Editing a minibinder against a Klebsiella alpha-L-rhamnosidase family protein

The target, possibly a single domain of the full protein: MLSINYQTENIIVDHLPIMVCWSTNYPQKSFSIKVYKGAELVSLIAREGNNTIVTLDAISLQSFTSYTIEVLTHGDNGENNVFKNSFYDQ

The starting binder, 87 residues long: LSEVERVIREEGVSREEVREIIRYFERNMAEEAAARRARGRSLSAAEVLRLNRLSVRLLSGGDEPYGSMKIVSLEEVEEVLRELRAL

Predicted starting complex, target first:
């Protein structure tokens, strides 16, 4: 039942807002999005609901810096996904 | 003539479904109050899954989205919406 998916996304040039979208193969009940700079959590969104397109507009991006985005989703029957992607701000 | 038109054709998306896809984008992007106005009719779990998959495919330039996460710009999302509304 556990599904773990990893992807590398294109580098996002310094242009806000950015948006995160994902797809599950089960009805989503909730999600969270964490954005990291190295080990530092710099943004967190956690919501109940079936939203799968979410705006990240509160991130202060530093030039020449890589960021990791982690999306965790949950369903009603113990389903979950972890999505990871990275981008580099120029 | 676009990737949006190709996805619509390949997936057999009806005109009613195009409207539901537009509502799905609007609901996902909207402020809380506007999201409530944009919900429309109740959707089944299967319908939500289909709208979810179609939405991500449309934002992925037509690529199959299974188990994927994409990072996109607001401009890209608005372009897809513009094309859907023109259908």

The site centres on the target's strand from I18 to W22. The binder's own strand pairs with it, K70 against target C21 and V72 against target M19, while binder M69 and I71 reach into a largely hydrophobic patch alongside. The binder's second and fourth helices cover the target's loops at S23 to P27 and N50 to T52, together with target I53. All structures here are computed, as is every judgement that an edit helps, harms or preserves binding; nothing is measured. Each round edits the incumbent, the best design so far, and is compared with it.

Round 1. N52D+G67S. Binder N52, on the fourth helix, hydrogen-bonds to the backbone of target W22 and T24 and to the side chain of target T52, and rests against target S23. Binder G67, in a loop, only grazes target N5 and F83. If tested, this pair should come out far behind the incumbent. The variant finds no reliable placement on the target, so there are no new contacts to read. Aspartate lacks the amide's hydrogen-bond donor and would put a charge among backbone carbonyls, while serine may restrict a turn that needs glycine. Either could be responsible.

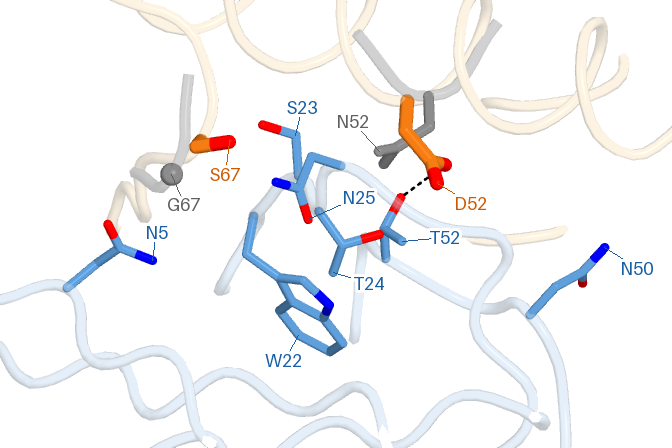
N52D+G67S near target N5, W22, S23, T24 and T52, with old side chains in gray, new ones in orange and target residues in blue. Throughout, dashed lines are the polar contacts of just the one model drawn; the text goes by what most predictions agree on, which may be fewer bonds.

Round 2. L74P. Binder L74 sits at the start of the fifth helix, just past the strand, and leans on target P17 and M19. In the model, the edit favors binding, and the variant becomes the incumbent. Proline touches the same residues, so the contacts alone do not explain the gain. It suits the first turn of a helix, however, and may stiffen the exit from the strand while still offering the target a nonpolar surface.

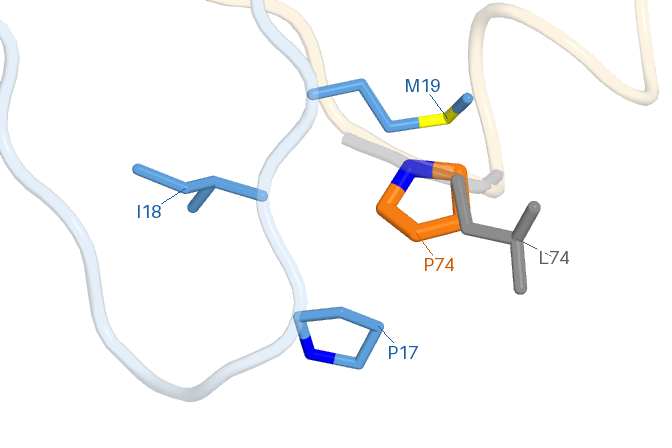
L74P beside target P17, I18 and M19.

Round 3. A33E+K70T. Binder A33, on the third helix, has no lasting contact with the target. Binder K70 pairs through its backbone with target C21 and also lies against that residue. With these edits, the predicted verdict is severe impairment. E33 stays clear of the target, and T70 keeps the backbone pairing but no longer packs against C21. Binder S68 gains a backbone bond to target S23, while binder Y24 and V48 let go of target N50 and binder L59 leaves target I53. The strand edit is the more natural suspect, though this round cannot separate the two.

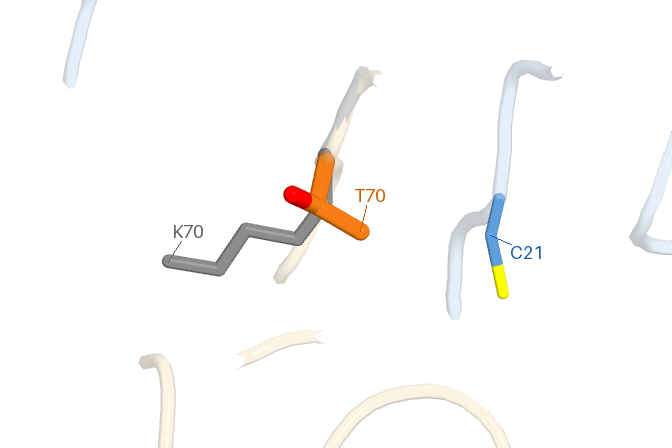
K70T and target C21.

Round 4. L49H. Binder L49, on the fourth helix, rests on the rings of target Y26 and P27. The predicted effect is much weaker binding. Histidine gives up those rings to lie against target N25 and hydrogen-bond to the backbone of target T24. Meanwhile binder N52 loses its bonds to the backbone of target W22 and T24, and binder Y24 comes off target I53. The polar ring seems to sacrifice a good hydrophobic fit and compete with its own neighbour for the target's backbone.

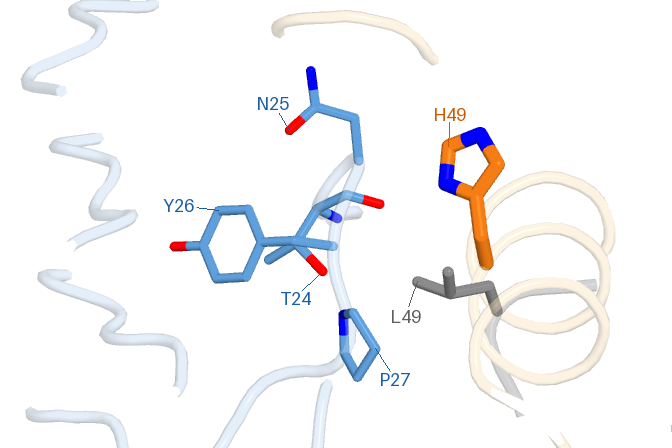
L49H among target T24, N25, Y26 and P27.

Round 5. K70T. The lysine that pairs with and lies against target C21 is now changed alone. Modelled in complex with the target, this variant appears to be a far weaker binder. The picture repeats round 3: the pairing survives and binder S68 bonds to target S23, but the packing on C21 goes, along with contacts from the helices to target N50 and I53. K70T is therefore enough to account for that earlier loss. Threonine is usually comfortable in a strand, so I suspect its short, branched side chain changes how strand and helices sit together on the target.

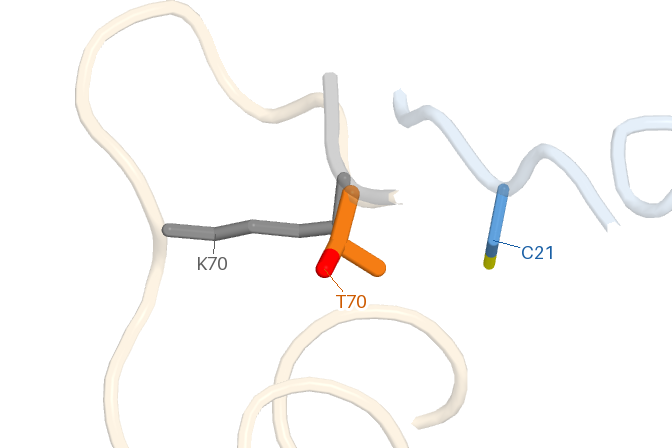
K70T opposite target C21.

Round 6. Y24W+E75R. Binder Y24, on the second helix, hydrogen-bonds to the backbone of target N50 and to target T52, and touches target I53. Binder E75, on the fifth helix, just brushes target H15. Set against the incumbent, the pair is predicted to underperform badly. W24 keeps only the contact with I53, R75 holds nothing steadily, and the binder shifts on the target. Binder N28 now meets target M19 and loses its hold on target N51 and T52, and binder F25 leaves I53. Removing the tyrosine hydroxyl plausibly releases an anchor, but the charge reversal at 75 may contribute.

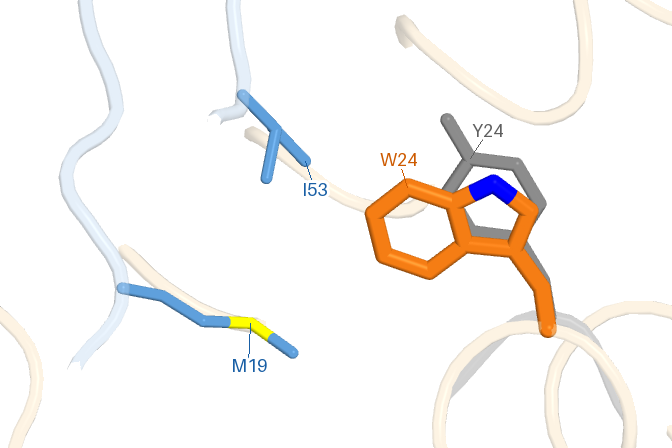
Y24W near target M19 and I53, with the old binder laid onto the new pose.

Round 7. V56F. Binder V56, on the fourth helix, lies over target C21, W22 and S23. On testing, the variant should come out ahead, and it takes over as the incumbent. Phenylalanine covers the same stretch, presumably filling the space more completely with its broad ring. The nearby binder loop also engages, with G67 bonding through its backbone to target N5 and S68 pairing with target S23. Binder Y24, M29 and L49 lose packing on target I53, M19 and P27 respectively, apparently an affordable price.

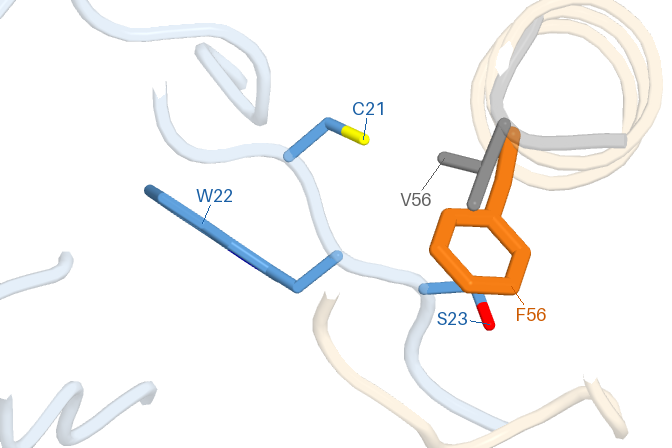
V56F over target C21, W22 and S23.

Round 8. N52H+K70T. Binder N52 is hydrogen-bonded to target W22, T24 and T52, and binder K70 at this stage contributes only its backbone pairing with target C21. Together, the edits are computed to disfavor binding strongly. T70 keeps the pairing, but H52 abandons W22 and T24, bonding to the backbone of target N50 and packing against N50 and T52. Binder N28 loses its grip on target N51, T52 and I53, and new contacts from binder Y24 and L49 do not compensate. Since K70T was already costly alone, this says little about the histidine itself.

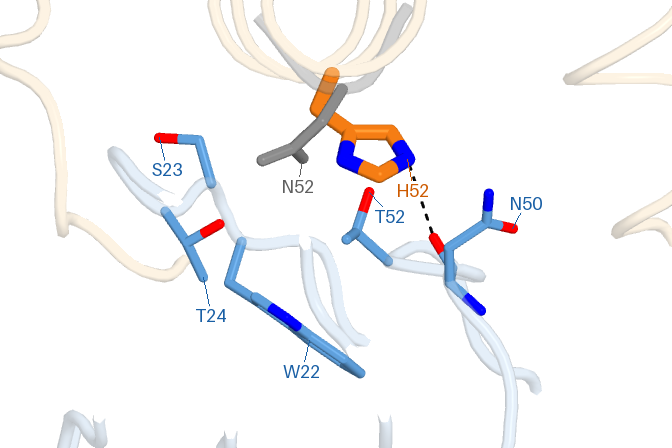
N52H among target W22, S23, T24, N50 and T52.

Round 9. N52H. This time the only change is to the binder asparagine that links target W22, T24 and T52. If it is introduced, the expected verdict is heavy impairment. Histidine again bonds to the backbone of target N50 and merely rests against T52, and binder G67 loses its bond to target N5. So this edit is damaging in its own right. A compact amide can donate and accept hydrogen bonds in a tight space, and the bulkier ring probably cannot reproduce that geometry.

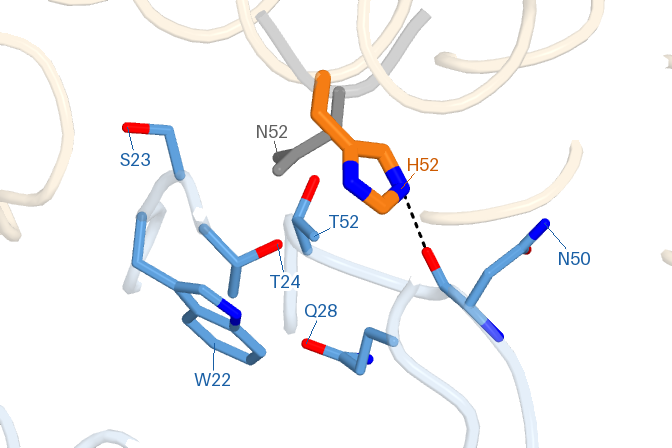
N52H with target W22, S23, T24, Q28, N50 and T52.

Round 10. R27Y+G40L. Binder R27, on the second helix, makes only glancing contact with target N51, and binder G40, on the third, has no persistent partner on the target. Binding is predicted to get stronger, and both edits pass into the incumbent. Y27 lies against target N50 and N51 and hydrogen-bonds to N50, while binder N28 trades packing on N51 for a hydrogen bond. L40 remains off the interface. Tyrosine offers the visible explanation, a flat ring and a hydroxyl for an asparagine-rich loop, but replacing glycine could also steady the helix, so the credit cannot be assigned.

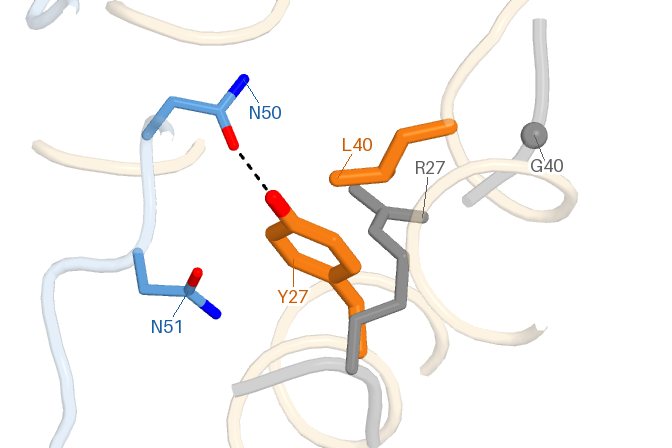
R27Y+G40L, with target N50 and N51.

Round 11. N52H. The edit is now made with Y27 and L40 present, where binder N52 still bonds to the backbone of target W22 and T24 and to target T52. The modelled complex points to a much weaker binder. H52 reaches the side chain of T24 and the backbone of target N50, but the original bonds are gone, and binder V48 slips off N50. Binder Y27 and N28 add contacts with target N51 to little avail. Which hydrogen bonds this position makes seems to matter more than simply making some.

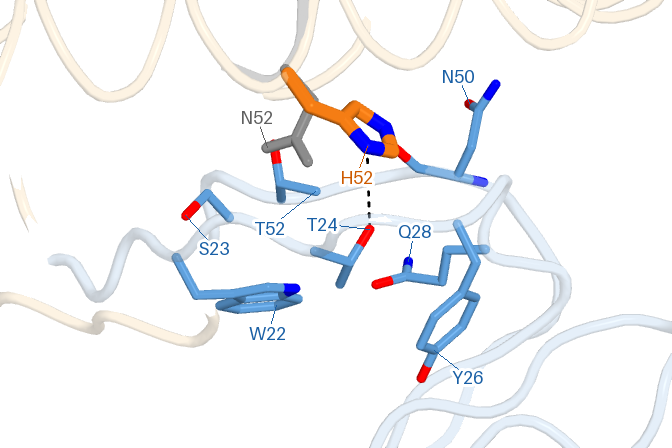
N52H amid target W22, S23, T24, Y26, N50 and T52.

Round 12. A33E+R53Q. Neither binder A33 nor binder R53, on the fourth helix, has a regular contact with the target. This pair is predicted to roughly match the incumbent, which stays in place. E33 remains uninvolved, while Q53 hydrogen-bonds to target N25 and the backbone of target T24. Binder V72 gains packing on target C21, binder Y27 moves its bond from the side chain of target N50 to the backbone, and binder N28 loses its bond to target N51. The gains and losses may simply cancel.

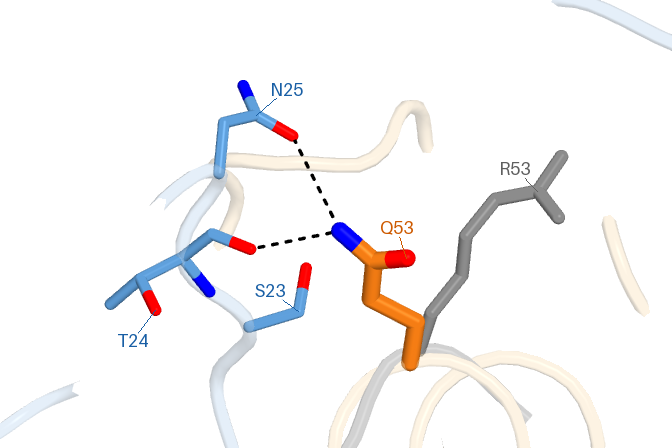
R53Q beside target S23, T24 and N25.

Round 13. R53Q. The binder arginine, with no steady partner on the target, is replaced alone. In a test it should come out about level with the incumbent, and it is not carried forward. Glutamine again reaches the backbone of target T24, binder V72 meets target C21, and binder Y27 takes over from N28 in bonding to target N51. A hydrogen bond at the exposed rim probably earns little, because water serves those groups nearly as well.

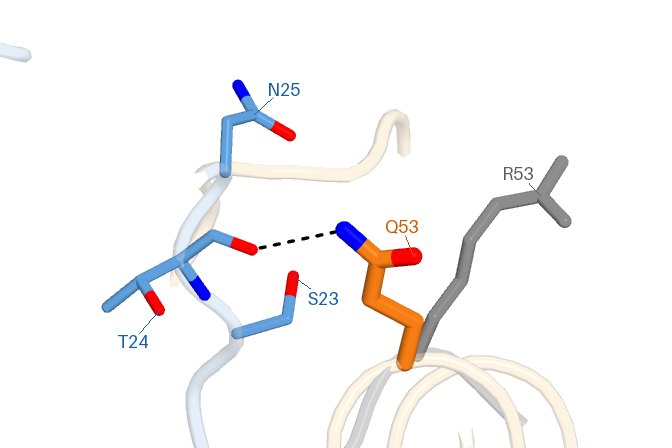
R53Q near the target loop at S23, T24 and N25.

Round 14. F56Y. Binder F56 spreads across target C21, W22 and S23. The computed influence on binding is essentially neutral, so phenylalanine is retained. Tyrosine covers the same residues, and its hydroxyl finds no partner on the target. Taken with round 7, this suggests that the aromatic ring is what counts here.

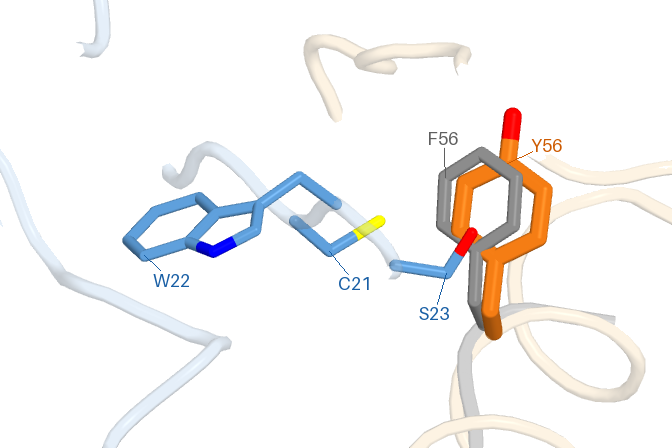
F56Y against target C21, W22 and S23.

Round 15. R53Q+M69P. Binder R53 has no stable target contact, whereas binder M69, in the strand, nestles among target V20, W22, I69, V71, F83, K84 and N85. The predicted verdict for the pair is impairment. Q53 bonds to the backbone of target T24 as before. P69 keeps the contacts with V71 and F83 to N85 and adds a backbone bond to N85, but no longer reaches V20, W22 or I69. Binder S68 unpairs from target S23, and binder I71 exchanges target N85 for I11. Since R53Q was neutral alone, proline is the probable cause, being too short for the pocket and awkward in a strand.

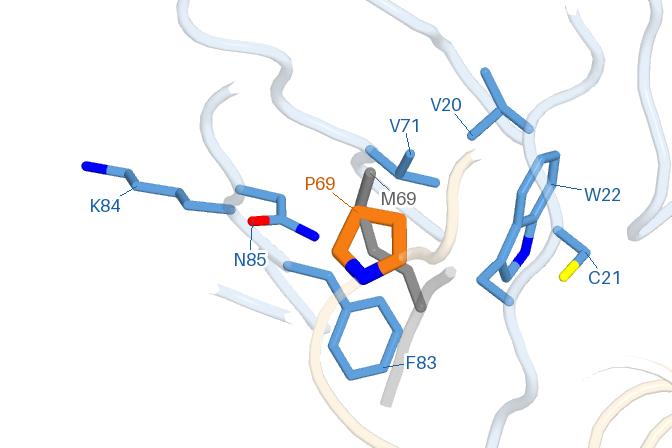
M69P among target V20, W22, V71, F83, K84 and N85.

Round 16. R36L. Binder R36, on the third helix, only skims target N51. The expected consequence is far weaker binding. The model can no longer place the binder with any confidence, which so slight a contact does not explain. Perhaps the arginine supports the binder's own fold or charge balance, but that is conjecture.

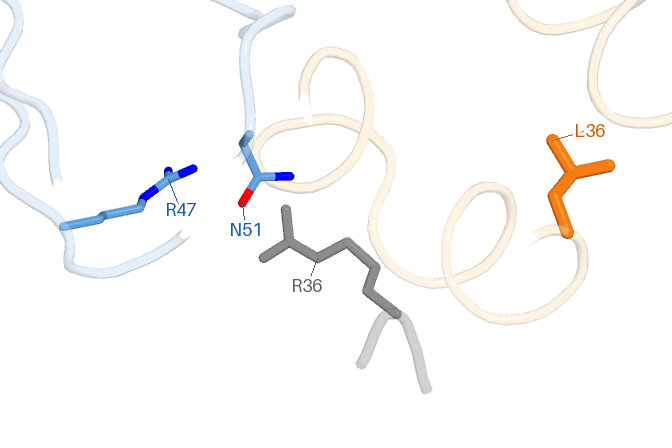
R36L near target R47 and N51, with the variant laid onto the earlier design's pose.

Round 17. A33E. Binder A33, which sits clear of the target, is changed by itself. The modelled variant seems to bind about as well as the incumbent, and is not adopted. Glutamate stays clear too, and the only new contact is a backbone bond from binder G67 to target S23. This fits an exposed position that tolerates a charge.

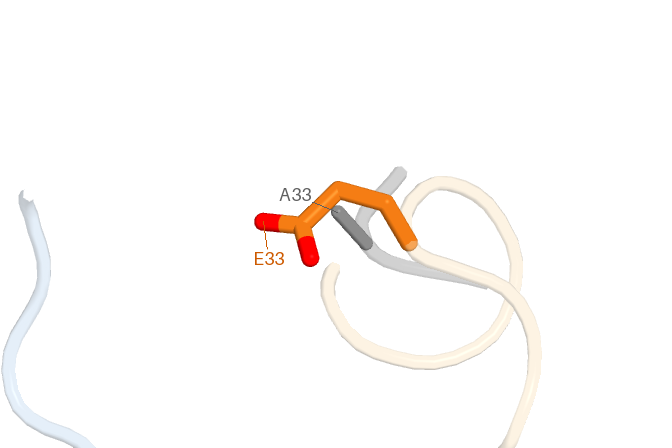
A33E on the binder, with no target residue close enough to draw.

The best design is the one from round 10, which carries R27Y+G40L+V56F+L74P. It is predicted to bind far better than the start, with a confidently modelled interface.

Its sequence: LSEVERVIREEGVSREEVREIIRYFEYNMAEEAAARRARLRSLSAAEVLRLNRLSFRLLSGGDEPYGSMKIVSPEEVEEVLRELRAL

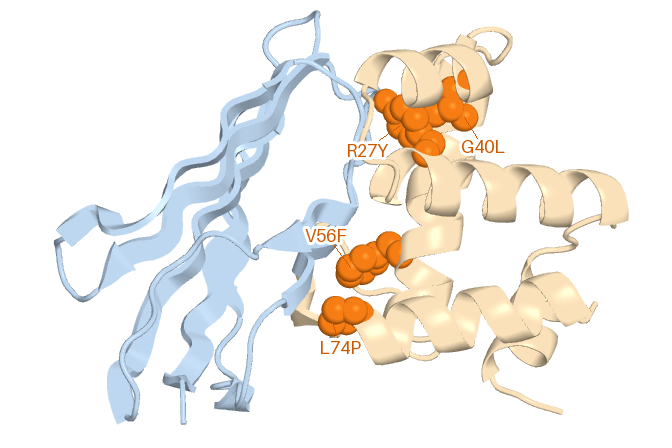
The whole final complex, with the target in pale blue, the binder in pale orange and the side chains that differ from the start as orange spheres.

The predictions favor a binder that pairs its strand with target M19 and C21 and fills the adjoining hydrophobic patch with methionine at binder 69 and isoleucine at 71. They favor lysine over threonine at binder 70, proline at 74 against target P17 and M19, and an aromatic ring at 56 over target C21 to S23. On the loop side, they favor asparagine at binder 52 to tie together target W22, T24 and T52, with leucine at 49 on target Y26 and P27. Binder Y24, Y27 and N28 hold target N50 to I53, though the tyrosines were only examined alongside other edits, including the retained L40.

In these models, the things to avoid are histidine at binder 49 or 52, threonine at 70, leucine at 36 and probably proline at 69, as well as the pairs N52D+G67S and Y24W+E75R. Glutamate at 33 and glutamine at 53 are tolerated but bring no predicted benefit. Overall, the predictions favor closer packing around the existing polar anchors over extra hydrogen bonds at the rim.